# Nanobody mutations at an interface with translation initiation factor IF-1

The target was translation initiation factor IF-1: MAKEEAIEVQGVVKEALPNTTFRVELEGGHIILAHLSGKMRKHYIRIVPGDSVKVELSPYDLNKGRIVFRER

The starting nanobody, numbered sequentially along its chain, was: EVQLVESGGGLVQAGGSLRLFCAASGFTFSNAMDAWLRQAPGKRREWVALISPRGTTTYADSVKDRFTISRDNAKNTVSLQMNSLKPEDTAIYFCARLFEGGDQLWGQGTQVTVSS

Predicted complex (target, then binder):
Amino acid sequence: MAKEEAIEVQGVVKEALPNTTFRVELEGGHIILAHLSGKMRKHYIRIVPGDSVKVELSPYDLNKGRIVFRER
Amino acid sequence: EVQLVESGGGLVQAGGSLRLFCAASGFTFSNAMDAWLRQAPGKRREWVALISPRGTTTYADSVKDRFTISRDNAKNTVSLQMNSLKPEDTAIYFCARLFEGGDQLWGQGTQVTVSS
Repeated sequence: MAKEEAIEVQGVVKEALPNTTFRVELEGGHIILAHLSGKMRKHYIRIVPGDSVKVELSPYDLNKGRIVFRER
Repeated sequence: EVQLVESGGGLVQAGGSLRLFCAASGFTFSNAMDAWLRQAPGKRREWVALISPRGTTTYADSVKDRFTISRDNAKNTVSLQMNSLKPEDTAIYFCARLFEGGDQLWGQGTQVTVSS
């Protein structure tokens, strides 16, 4: 996973899945699969449907991202 | 069968401009997310630009204000206008399309070389 030129997009969590994975709806209606960042897991950040989040998208798989920030 | 084909790459002097095109053949899809990414030799692939189904654009910081992504749904094309090119922009540029159902397409890439 490359850190240098990440694109962060805003999204809304639509569904919680096993293993700290979530379906996140991006601006414009697209739903991607995002995992919680290790830092956020380590700090026990809870994500629930309806939360606004920032997601770093994978440059190798457009359906995948990493949640790096929770906005409430 | 749906394909993405990039064109418009080439050699350009630093400070110059180049416009890339990504043509989608086959099925036209108005609810797709389109992107440009790039990969230089020996480096990891990186994001360049994204355009959402509604037309919202997002850019990597290194290209912001120099590159513009746009989409023409009638022609089923996505383009990338690249201005003020730098040698650091040298890479193979890929277009990609993400469909609502989760399927994604990638082009084979077009080389952009910026000489100093």

All structures and binding effects here were predicted by computation, and none was measured.

## CDR2 and its neighbors

The first design changed the binder's CDR2 residue Arg54 to Lys and ranked about level with the start. Arginine had no consistent contact, while lysine lay against target Glu27. Both are positive, so the swap left the loop's charge intact, and the start remained the parent.

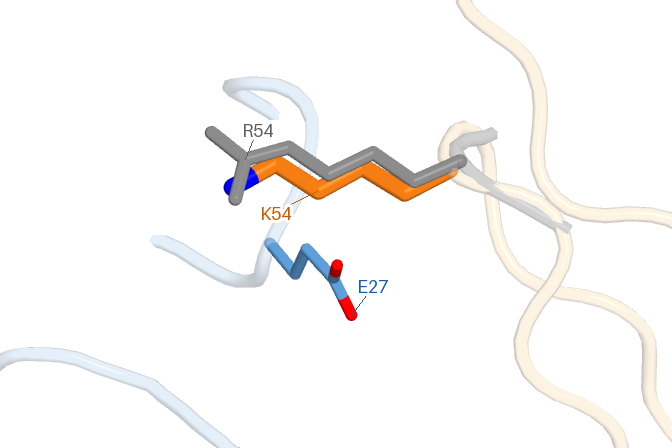
Arg54 to Lys beside target Glu27, with the old binder overlaid on the new pose, the old side chain gray, the new one orange and target residues blue. In every panel, a dashed line is a polar contact in that particular model; a bond that most other predictions lack is treated as absent in the text.

Ser52 to Lys, also in CDR2, was predicted to weaken binding. Serine had only grazed target Glu27. Lysine instead met target Glu5 and Pro59 and hydrogen-bonded to the Pro59 backbone, but the nanobody had docked differently. The long, charged side chain may have fitted the original arrangement poorly.

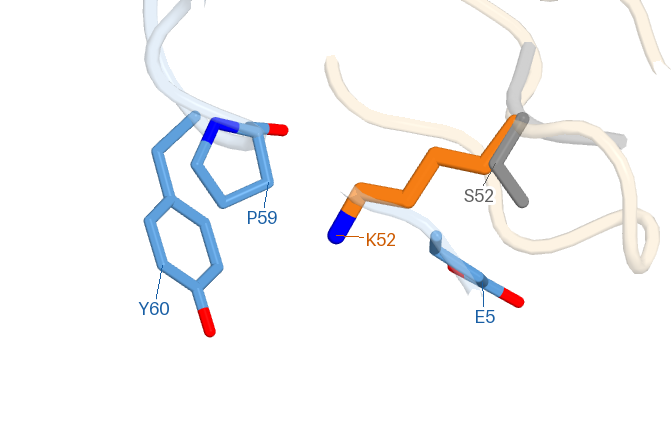
Ser52 to Lys with target Glu5, Pro59 and Tyr60, the old binder overlaid on the new pose.

In CDR1, Ala32 to Gly was computed to be neutral. Either residue just brushed target His30, suggesting that the alanine methyl group contributed little. The parent stayed.

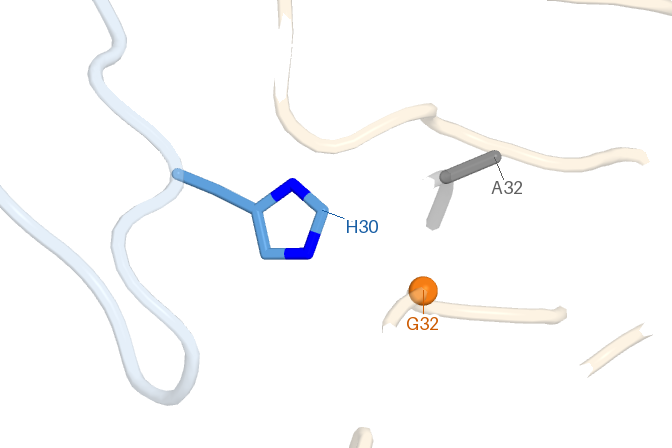
Ala32 to Gly near target His30.

Arg54 to Lys and Thr58 to Pro in CDR2, with Ala96 to Leu and Gln104 to Pro in CDR3, ranked worse and gave no reliable docking. In the parent, Thr58 rested on target Ile7, Ala96 skimmed target Leu62, and Gln104 hydrogen-bonded to target Asp61 and the Leu62 backbone. Proline cannot supply those side-chain bonds and restricts the backbone, though no single cause could be identified.

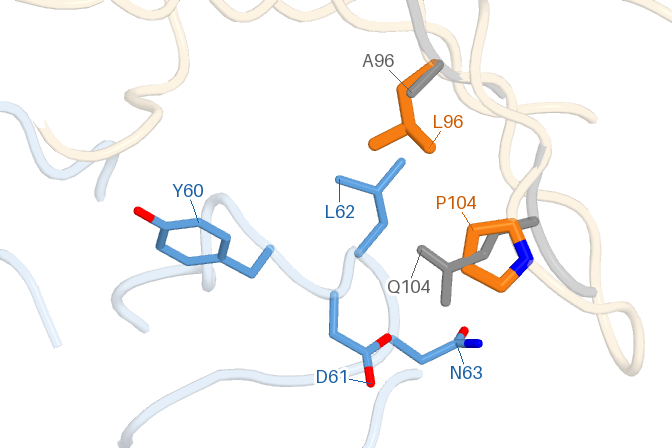
Gln104 to Pro and Ala96 to Leu, overlaid on the earlier design's pose, with target Tyr60, Asp61, Leu62 and Asn63.

Combining Ala32 to Val with Ser52 to Ile and Thr56 to Ser in CDR2 left predicted binding essentially unchanged. Ile52 pressed more closely on target Glu27 than serine had, while position 56 lost its faint contact with that residue. Val32 stayed marginal to target His30. The parent was kept.

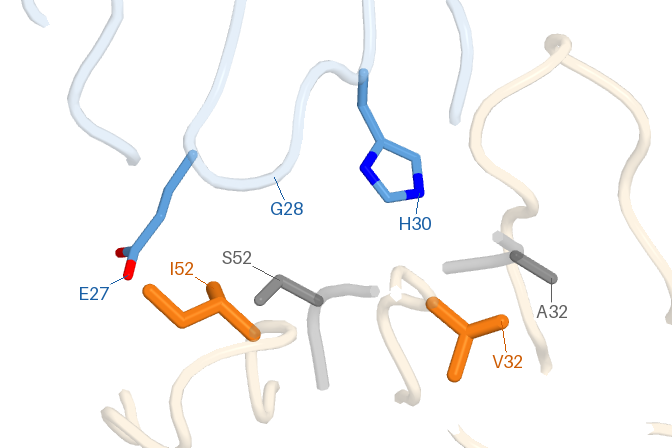
Ser52 to Ile and Ala32 to Val with target Glu27, Gly28 and His30.

## The target's Ile7 strand and the Glu27 to His30 stretch

Thr58 to Gln and Tyr59 to Leu in CDR2, plus Gly102 to Gln in CDR3, ranked about the same as the parent and were not adopted. Gln58 kept the contact with target Ile7 and bonded to the Glu8 backbone, while position 59 lost its light touch on Ile7. Gln102 retained its backbone bond to target Asn63 and added a bond to the target's Ile31 backbone. Binder Met33 shifted from target Leu26 and His30 to Leu57. The extra hydrogen bonds brought no net gain, perhaps because they merely replaced bonds to water.

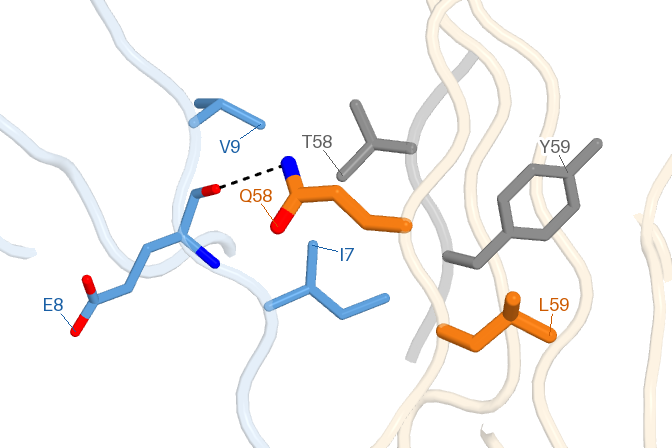
Thr58 to Gln and Tyr59 to Leu with target Ile7, Glu8 and Val9.

Thr58 to Tyr, Tyr59 to Ala and the CDR3 mutation Gly101 to Ser were computed to be favorable together, and this design became the parent. Tyr58 covered both target Ile7 and Val9, where threonine had reached only Ile7. Ala59 remained peripheral, position 101 still had no regular contact, and binder Thr56 gained a hydrogen bond to target Glu27. An aromatic ring spanning two hydrophobic strand residues was a plausible source of the gain, but it was not tested alone.

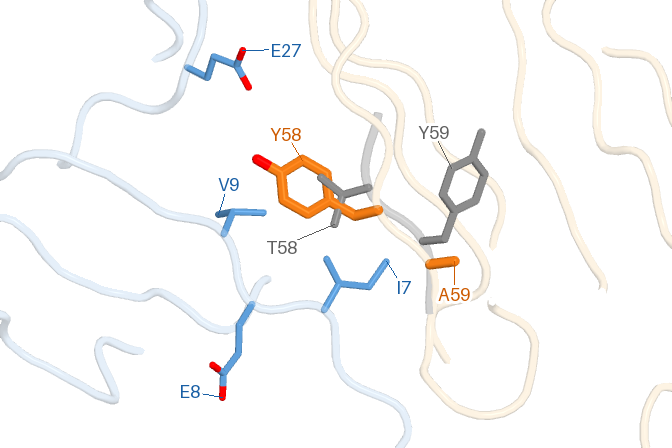
Thr58 to Tyr and Tyr59 to Ala with target Ile7, Glu8, Val9 and Glu27.

The next design carried Leu50 to Thr, Ser52 to Gly and Pro53 to Ile in CDR2, and Phe99 to Leu in CDR3. It was inferior by the score. The shorter Thr50 largely gave up leucine's packing on target Ile7, and Gly52 lost the slight contact with Glu27. Ile53 reached target His30 as well as Gly28, which Leu99's faint touch on His30 added little to. Reduced hydrophobic cover on Ile7 may have outweighed the new contact.

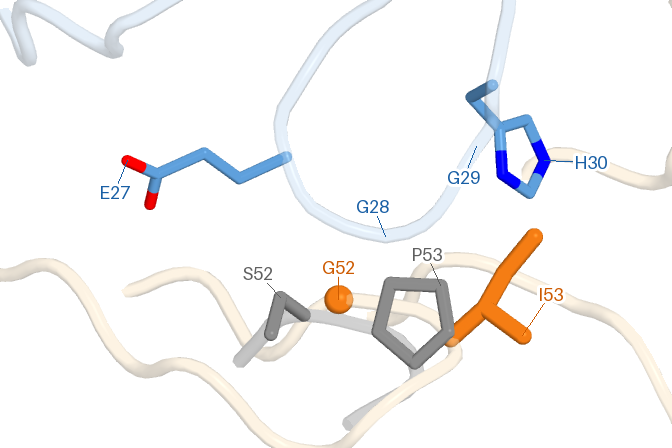
Pro53 to Ile and Ser52 to Gly with target Glu27, Gly28, Gly29 and His30.

Ala35 to Leu in CDR1, along with Leu50 to Arg, Thr56 to Ile and Phe99 to Tyr, was predicted to weaken binding. Leu35 newly reached target Ile7 and Leu62, and the Tyr99 backbone bonded to target His30. However, Arg50 left Ile7 for Val9 and the Glu8 backbone, Ile56 lost the bond to Glu27, and binder Met33 came off target Leu26 and His30. Placing a charge beside a hydrophobic patch could have been part of the cost.

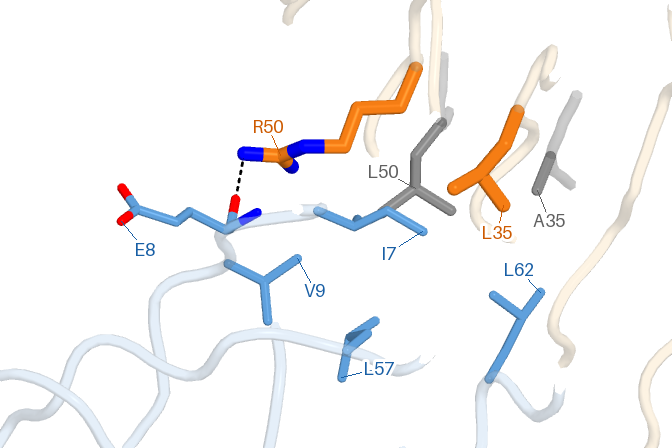
Leu50 to Arg and Ala35 to Leu with target Ile7, Glu8, Val9, Leu57 and Leu62.

Ala32 to Thr alone ranked better and was carried forward. The contacts did not explain this: threonine, like alanine, only brushed target His30, while binder Thr56 lost its bond to Glu27 and binder Leu98 its packing on His30.

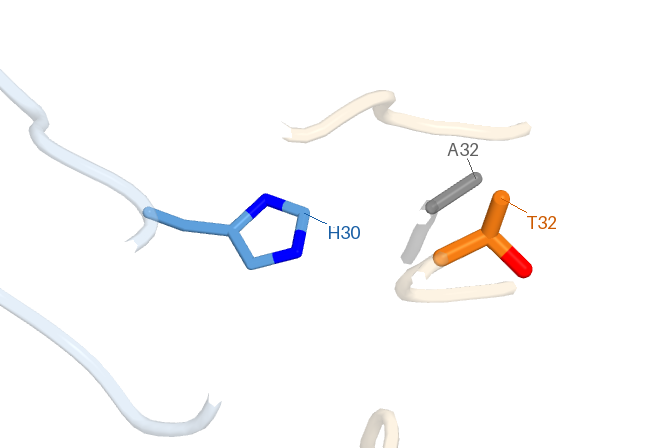
Ala32 to Thr near target His30.

Thr28 to Ile in CDR1, Ser52 to Asn, Pro53 to Ala and Phe99 to Asp were predicted to strengthen binding, giving a new parent. Ser52 had by then been hydrogen-bonding to target Glu27; Asn52 bonded to that residue's backbone and lay against Gly28. Ala53 sat more loosely on this loop than proline had. The Asp99 backbone bonded to target His30, which phenylalanine had only grazed, and binder Tyr58 gained a bond to Glu27. Position 28 of the binder stayed out of contact. Compact polar residues seemed to suit this exposed stretch, although the four mutations were not separated.

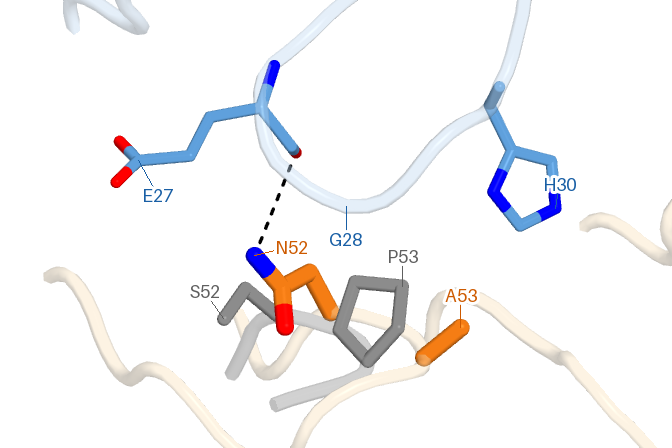
Pro53 to Ala and Ser52 to Asn with target Glu27, Gly28 and His30.

## His30 and the target's Tyr60 to Asn63 loop

Four CDR3 mutations, Ala96 to Asn, Arg97 to Tyr, Asp99 to Ser and Gln104 to Leu, ranked far worse. Leu104 touched target Asp61 but could not reproduce glutamine's bonds to it and to the Leu62 backbone. Ser99 lost the backbone bond to target His30, and binder framework Arg45 let go of target Pro59 and Tyr60. Positions 96 and 97 had little contact before or after. Losing polar anchors at both sites probably contributed.

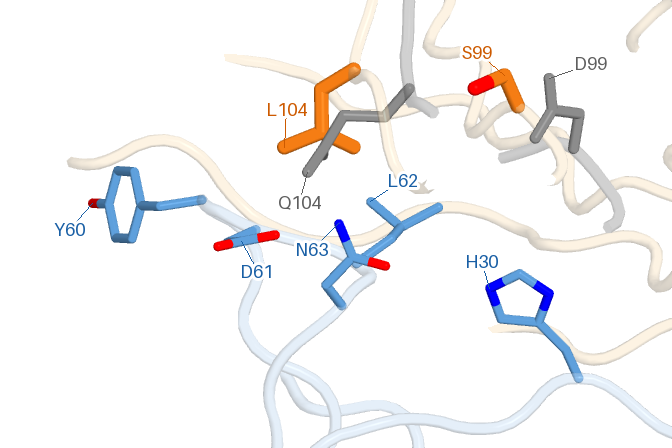
Gln104 to Leu and Asp99 to Ser with target His30, Tyr60, Asp61, Leu62 and Asn63.

Asn31 to His in CDR1, with Leu50 to Phe and Gln104 to His, was computed to be strongly unfavorable. His31 lacked asparagine's backbone bond to target His30, and Phe50 lay on target Val9 and Leu57 instead of Ile7. His104 only skimmed target Asp61 and Asn63. Histidine can hydrogen-bond, but its ring apparently could not match glutamine's reach and geometry.

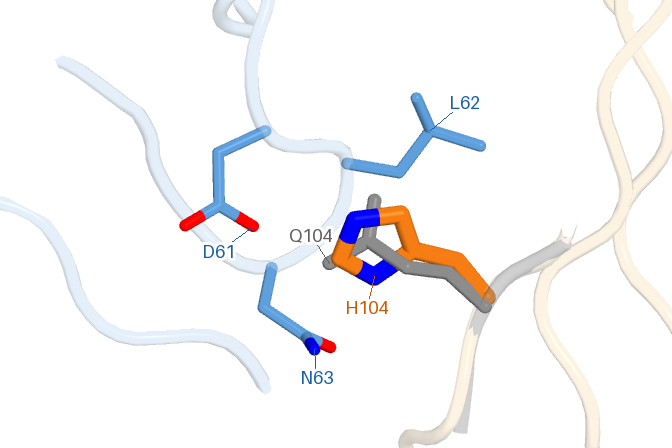
Gln104 to His with target Asp61, Leu62 and Asn63.

On its own, Asn31 to Ser ranked worse. Position 31 lost its backbone bond to target His30, and so did binder Leu98 and Asp99. Since serine and histidine both lost the bond at 31, the asparagine side chain may have helped position the backbone around His30.

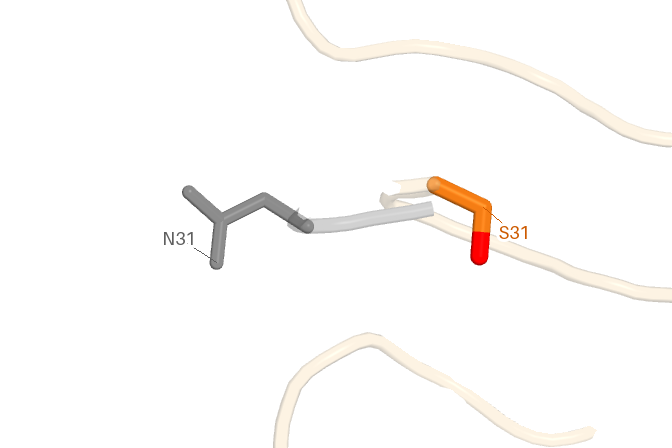
Asn31 to Ser, with the old binder overlaid on the new pose and no target residue close enough to draw.

Arg97 to Pro was greatly inferior by the score. Arginine had scarcely touched target Leu62 and proline made no lasting contact, so the effect was probably indirect. Binder Gln104 lost its bond to target Asp61, and framework Trp106 lost its packing on Leu62. Proline, which lacks a backbone NH, may have distorted the base of CDR3.

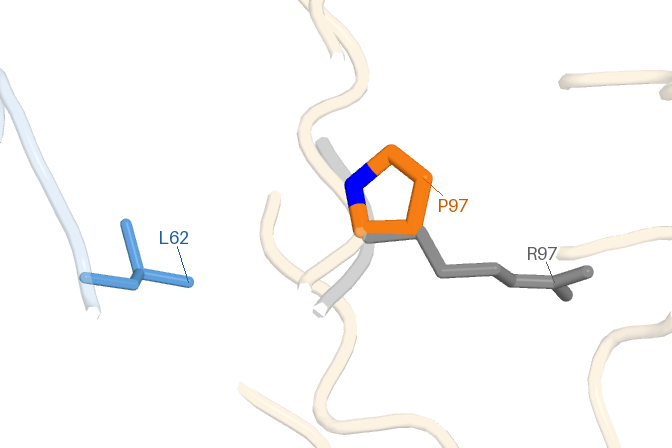
Arg97 to Pro near target Leu62.

Asn52 to His, Ala53 to Arg, Tyr58 to Val and the CDR3 mutation Leu98 to Tyr were predicted to weaken binding substantially. His52 lost the bond to target Glu27's backbone, while Arg53 gained one to Gly28's. Val58 kept target Ile7 but gave up Val9 and Glu27. Tyr98 bonded to target Asn63 but lost leucine's packing on Leu62 and its backbone bond to His30. Binder Leu50 also left Ile7, and Asp99 lost its His30 bond. The new polar contacts apparently could not offset these losses.

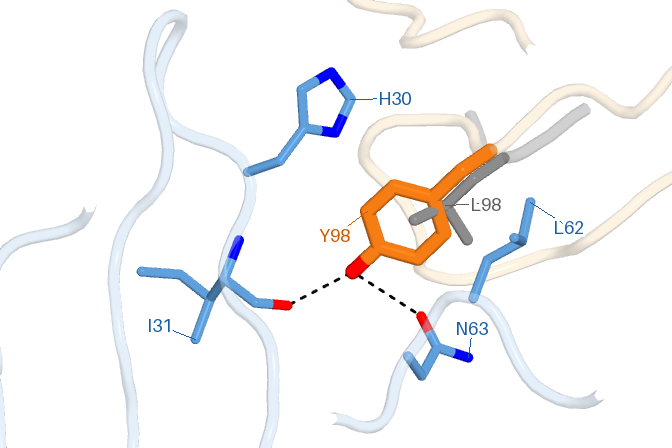
Leu98 to Tyr with target His30, Ile31, Leu62 and Asn63.

## What IF-1 wants from a binder

The best design combined Thr28 to Ile, Ala32 to Thr, Ser52 to Asn, Pro53 to Ala, Thr58 to Tyr, Tyr59 to Ala, Phe99 to Asp and Gly101 to Ser. It ranked far better than the start, with moderate confidence in its modelled interface.

Its sequence was: EVQLVESGGGLVQAGGSLRLFCAASGFIFSNTMDAWLRQAPGKRREWVALINARGTTYAADSVKDRFTISRDNAKNTVSLQMNSLKPEDTAIYFCARLDESGDQLWGQGTQVTVSS

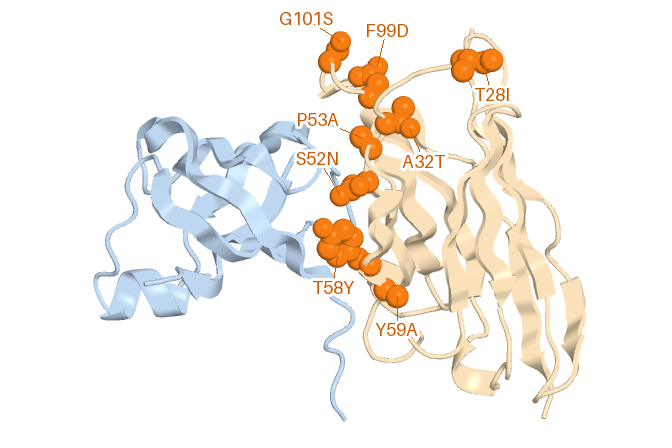
The final complex, with the target pale blue, the binder pale orange and side chains that differ from the start as orange spheres.

The predictions favored hydrophobic cover on target Ile7 and Val9, supplied by binder Leu50 and Tyr58. They also retained a framework face that was never mutated: Trp47 on target Ile7 and Leu57 to Pro59, Leu37 and Arg45 on Pro59, and Trp106 on Tyr60 and Leu62.

Around that packing, they favored well-placed polar groups: binder Asn52 at the target's Glu27 backbone, Gln104 at Asp61 and Leu62, and the backbones of Asn31, Leu98 and Asp99 at His30. Threonine was preferred at binder position 32, for unclear reasons.

The single mutations argued against lysine at binder position 52, serine at 31 and proline at 97. Every design that replaced Leu50 or Gln104 also ranked worse, though always alongside other mutations. New contacts were generally a poor trade when they displaced the hydrophobic packing or the hydrogen bonds to target His30 and Asp61.